Biochemist: The target is the glycine cleavage system H protein of Acinetobacter baumannii: MNHPSELKYARTHEWVKIEGDLVITGITDHAQDELGDLVYVETPEVGSQVTAGEQAGVVESVKTASDIHAPVSGTVVEVNTDLEDDPDFVNEDPYGKGWIYKIKPDNIADVEKLLTNAEYEAGL

The starting binder is an antibody Fv: VH: EVTLKESGPALVKPTQTLTLTCTFSGFSVDISDVQAGWIRQPPGKALEWLANIYSLNGKKYNPSLKNRLTISKDTSKNQVVLTMTNMDPVDTATYYCARRDGLYFDVWGQGTMVTVSS VL: DIQMTQSPSSLSASVGDRVTITCLASEDVKDGLAWYQQKPGKAPKLLIYAADDLQSGVPSRFSGSGSGTDYTLTISSLQPEDFATYYCQQAGYFPWTFGGGTKVEIK

Where does it sit?

Structural biologist: On a largely acidic surface, centred on the strands carrying the target's Tyr40, Glu42 and Glu60, beside a loop bearing Lys63. Binder residues take H: or L:, target residues have no prefix, and numbering is sequential along each chain. All structures and binding changes here are computed, not measured.

Biochemist: Should L:A50E go into affinity maturation?

Structural biologist: No, it is predicted to undermine binding. L:Ala50 in CDR-L2 rests against Lys63, and glutamate adds a salt bridge there. But heavy-chain contacts with Glu60, Ser61 and Val62 disappear, which may outweigh the gain.

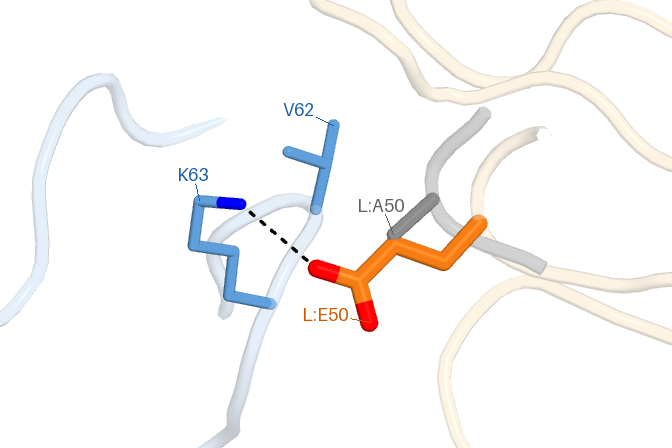
L:A50E beside Val62 and Lys63, with the old side chain gray, the new one orange and target residues blue. Throughout, dashed lines are the polar contacts of just the one model drawn; the discussion ignores those that don't recur across predictions.

Biochemist: Is the H:S55Y variant tighter or looser than the parent?

Structural biologist: Looser, in the model. This CDR-H2 serine hydrogen-bonds to Glu42. Tyrosine engages Gln55 instead, and neighbouring H:Leu56 loses touch with Gly57, apparently a poor exchange.

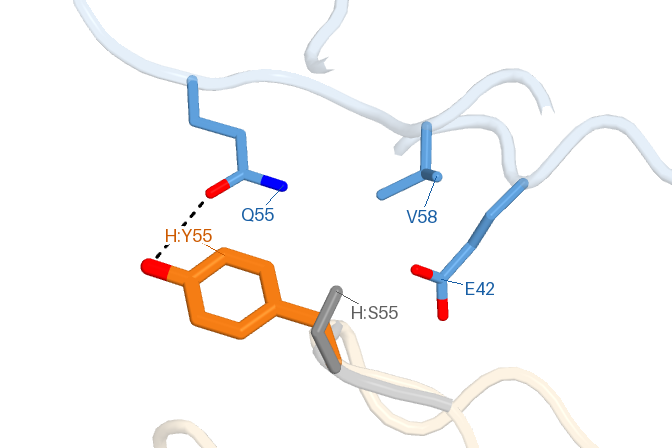
H:S55Y with Glu42, Gln55 and Val58.

Biochemist: Does H:Y54M outperform the parent?

Structural biologist: No, it is expected to underperform. The CDR-H2 tyrosine lies against Tyr40, Glu42 and Glu60, while methionine keeps only Tyr40. Nearby hydrogen bonds to Glu42 and Glu84 also go. A flexible chain seems a poor substitute for the broad ring.

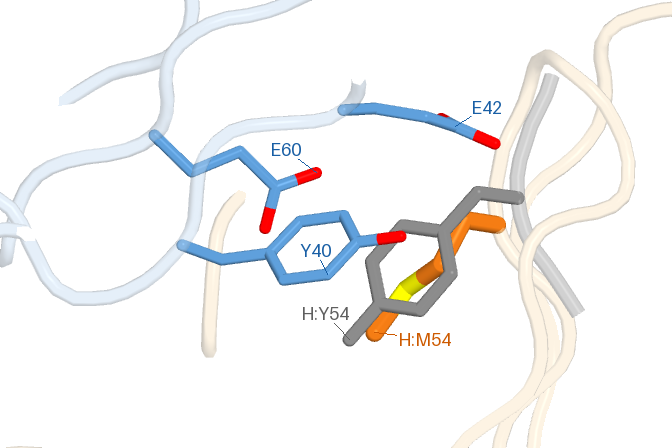
H:Y54M with Tyr40, Glu42 and Glu60.

Biochemist: Should L:K30R go forward?

Structural biologist: Yes, it boosts predicted binding and becomes the parent. The CDR-L1 lysine touches Asp37 and forms a salt bridge with Asp88. Arginine keeps Asp37 and trades the bridge for a hydrogen bond to the Leu38 backbone, which its branched tip may reach more easily.

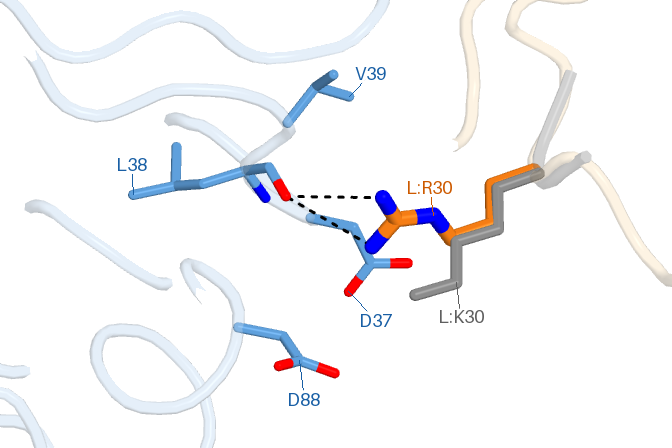
L:K30R with Asp37, Leu38, Val39 and Asp88.

Biochemist: Is H:G102T tighter or looser?

Structural biologist: Neither; modelled affinity is about level, so the parent stays. The CDR-H3 glycine only grazes Glu60, and threonine finds no lasting partner. Nearby changes may cancel: H:Leu103, for example, gains Lys63 and Thr64 but loses Val39.

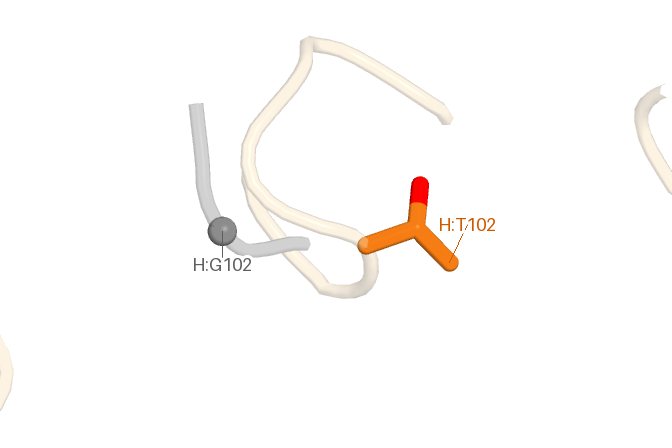
H:G102T, with the parent laid onto the new pose and no target residue close enough to draw.

Biochemist: Does H:N57D beat the parent?

Structural biologist: No, they are predicted to perform alike. This CDR-H2 residue hydrogen-bonds to Glu42 through its backbone, and the similarly sized aspartate does the same.

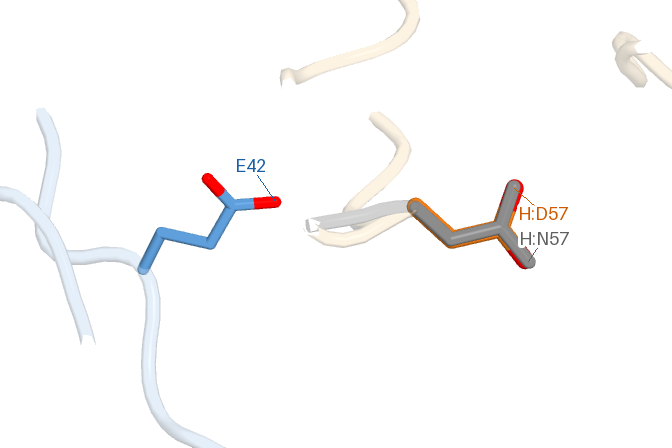
H:N57D with Glu42.

Biochemist: Should L:R30Y + L:A50D be taken forward?

Structural biologist: No, computed binding falls sharply. The parent's residues contact Asp37, Leu38 and Lys63, but the variant cannot be placed reliably, so its contacts are unknown. Removing a positive charge and adding a negative one may suit this acidic target poorly, though neither swap can be blamed alone.

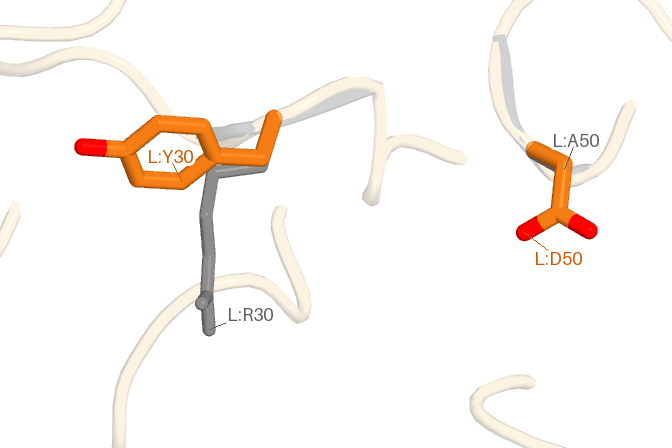
L:R30Y + L:A50D, with the parent laid onto the new pose and no target residue close enough to draw.

Biochemist: Does H:N57W bind more tightly or more loosely?

Structural biologist: Far more loosely, by prediction. The backbone bond to Glu42 survives, while H:Leu103 loses Ser61 and L:Ala50 loses Lys63. The bulky indole may disturb the overall fit, but salt bridges also form elsewhere, and the contacts don't explain so large a drop.

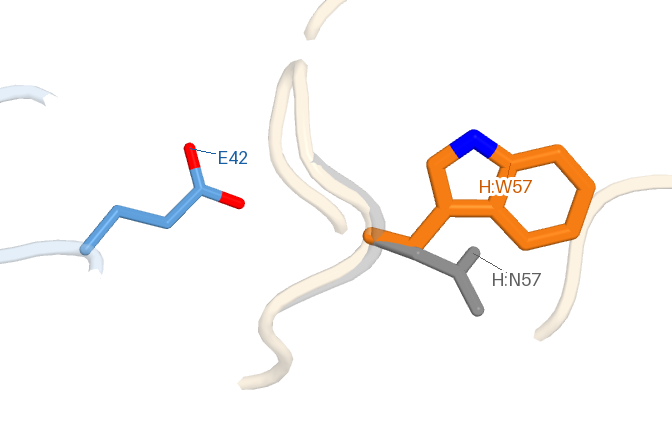
H:N57W with Glu42.

Biochemist: Does H:Y54L outperform the parent?

Structural biologist: No, it underperforms in the model. Leucine holds Tyr40 and Glu42 but, like methionine, misses Glu60. Hydrophobicity alone seems insufficient here.

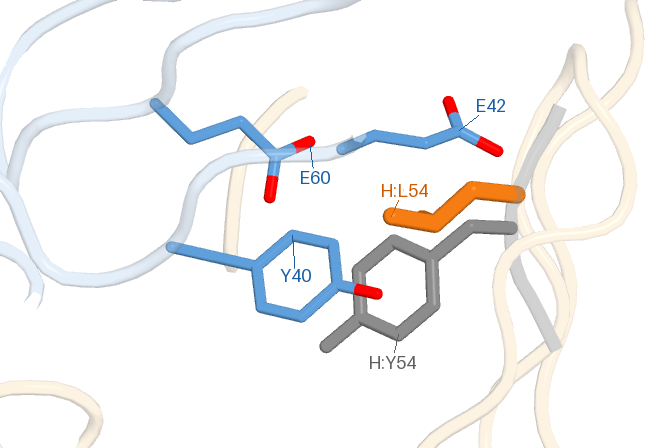
H:Y54L with Tyr40, Glu42 and Glu60.

Biochemist: Does H:K60I belong in the maturation round?

Structural biologist: No, it is predicted to weaken binding greatly. This CDR-H2 lysine leans on Tyr40 and hydrogen-bonds to the Glu84 backbone. Isoleucine preserves the packing but has no side-chain donor for that bond. L:Arg30 also loses its bond to Leu38.

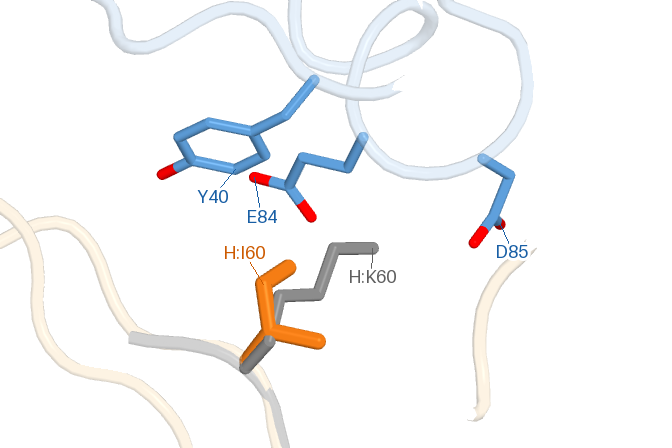
H:K60I with Tyr40, Glu84 and Asp85.

Biochemist: Is H:Q35R + H:G102N tighter or looser?

Structural biologist: Slightly tighter, as modelled, and it becomes the parent. In CDR-H1, arginine turns glutamine's hydrogen bond with Glu60 into a salt bridge. Where glycine hardly made contact, asparagine bonds to the backbone of Ser61 and Lys63 and touches Thr64. This variant alone cannot apportion the credit.

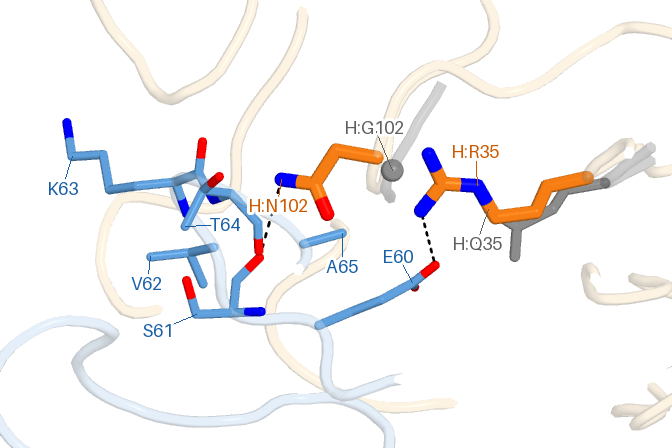
H:Q35R + H:G102N with the target stretch from Glu60 to Ala65.

Biochemist: Does H:Y54F outperform that parent?

Structural biologist: Yes, it is predicted to, and it is carried forward. Phenylalanine keeps Tyr40 and Glu60 while giving up Glu42, as does H:Ser55. Meanwhile H:Arg35 settles against Glu60 and H:Leu56 against Val58. The ring appears to be what matters, and dropping the hydroxyl may let its neighbours fit better.

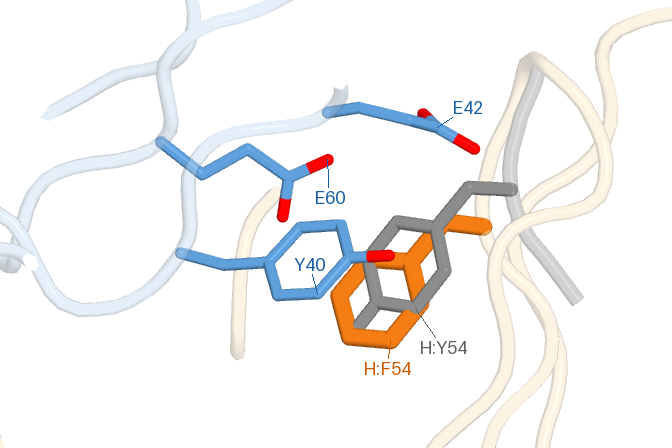
H:Y54F with Tyr40, Glu42 and Glu60.

Biochemist: Should the reversion L:R30K go forward?

Structural biologist: It is optional; computed binding hardly changes, and the parent keeps arginine. Both residues now touch Asp37, bond to the Leu38 backbone and pair with Asp88. Arginine's earlier advantage seems to depend on the surrounding interface.

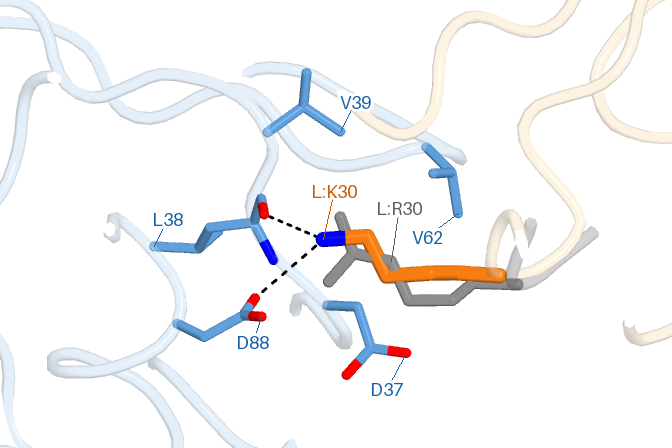
L:R30K with Asp37, Leu38, Val39, Val62 and Asp88.

Biochemist: Is H:N102G tighter or looser?

Structural biologist: Neither; expected affinity roughly matches the parent, which stays. Glycine gives up the Ser61 bond and Thr64 contact, merely brushing Glu60 and Ala65. That suggests H:Arg35 supplied most of the earlier pair's small gain.

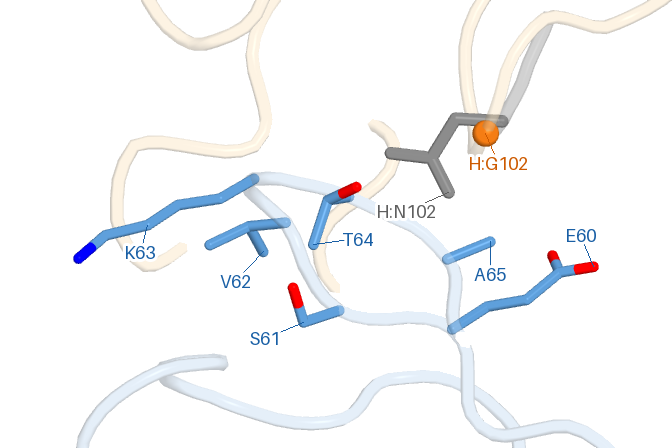
H:N102G with the target stretch from Glu60 to Ala65.

Biochemist: Does H:F54G + H:N102G beat the parent?

Structural biologist: No, it is predicted to underperform. Glycine at H:54 abandons Tyr40 and Glu60, packing by H:Leu56 and H:Lys60 thins, and the asparagine's contacts go again. Since H:N102G alone is neutral, the missing ring is the likely cause.

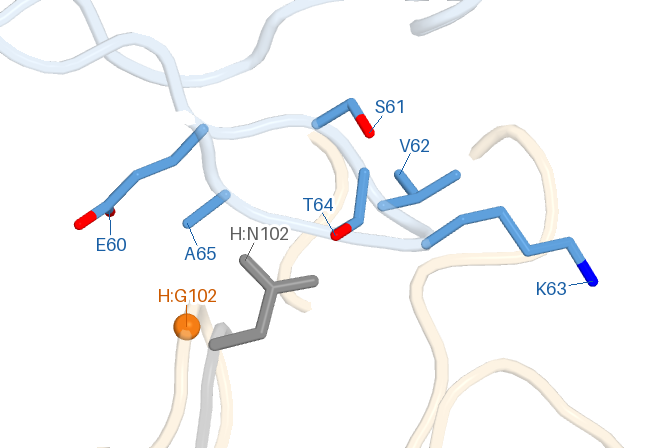
The H:N102G swap of this pair, with the target stretch from Glu60 to Ala65.

Biochemist: Should H:K60L go into maturation?

Structural biologist: No, modelled binding suffers badly. Like isoleucine, leucine retains Tyr40 but loses the Glu84 backbone bond. Both results suggest that lysine's charged tip matters, through that bond, attraction to the acidic surface, or both.

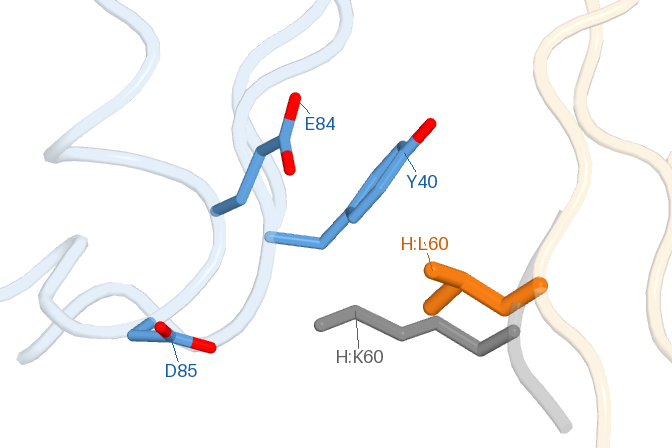
H:K60L with Tyr40, Glu84 and Asp85.

Biochemist: Which design is best overall?

Structural biologist: The one carrying H:Q35R + H:Y54F + H:G102N + L:K30R. It is predicted to bind far better than the start, with a confidently modelled interface: VH: EVTLKESGPALVKPTQTLTLTCTFSGFSVDISDVRAGWIRQPPGKALEWLANIFSLNGKKYNPSLKNRLTISKDTSKNQVVLTMTNMDPVDTATYYCARRDNLYFDVWGQGTMVTVSS VL: DIQMTQSPSSLSASVGDRVTITCLASEDVRDGLAWYQQKPGKAPKLLIYAADDLQSGVPSRFSGSGSGTDYTLTISSLQPEDFATYYCQQAGYFPWTFGGGTKVEIK

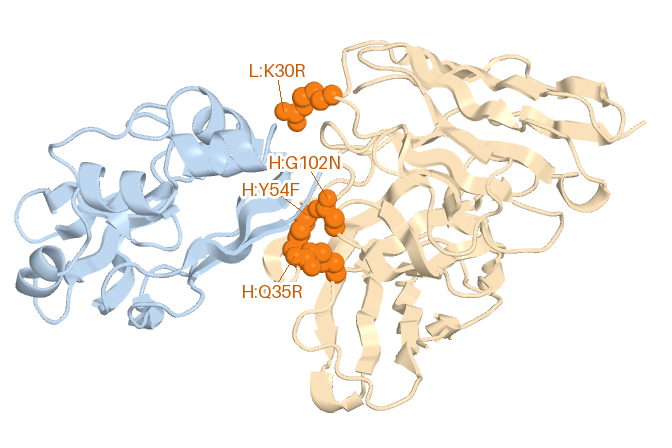
The final complex, with the target pale blue, the binder pale orange and side chains that differ from the start as orange spheres.

Biochemist: So what does this target want from a binder?

Structural biologist: The predictions favor well-placed positive charges: lysine at H:60 reaching the Glu84 backbone, arginines at H:35 and H:100 pairing with Glu60, and arginine or lysine at L:30 beside Asp37 and Asp88. They also favor an aromatic ring at H:54 spanning Tyr40 and Glu60, preferably phenylalanine.

The backbone of H:Leu56 through H:Gly58 holds Glu42, while H:Leu103 covers Val39 and Val62 and H:Tyr104 bonds to the Val62 backbone. Those roles, like that of H:Arg100, rest on modelled contacts alone. H:102 tolerates glycine, threonine or asparagine, and H:57 accepts asparagine or aspartate.

The predictions argue against aliphatic replacements at H:60, removing the ring at H:54, and bulky aromatics at H:55 or H:57. They also discourage an acid at L:50, where even a new salt bridge to Lys63 comes with weaker predicted binding.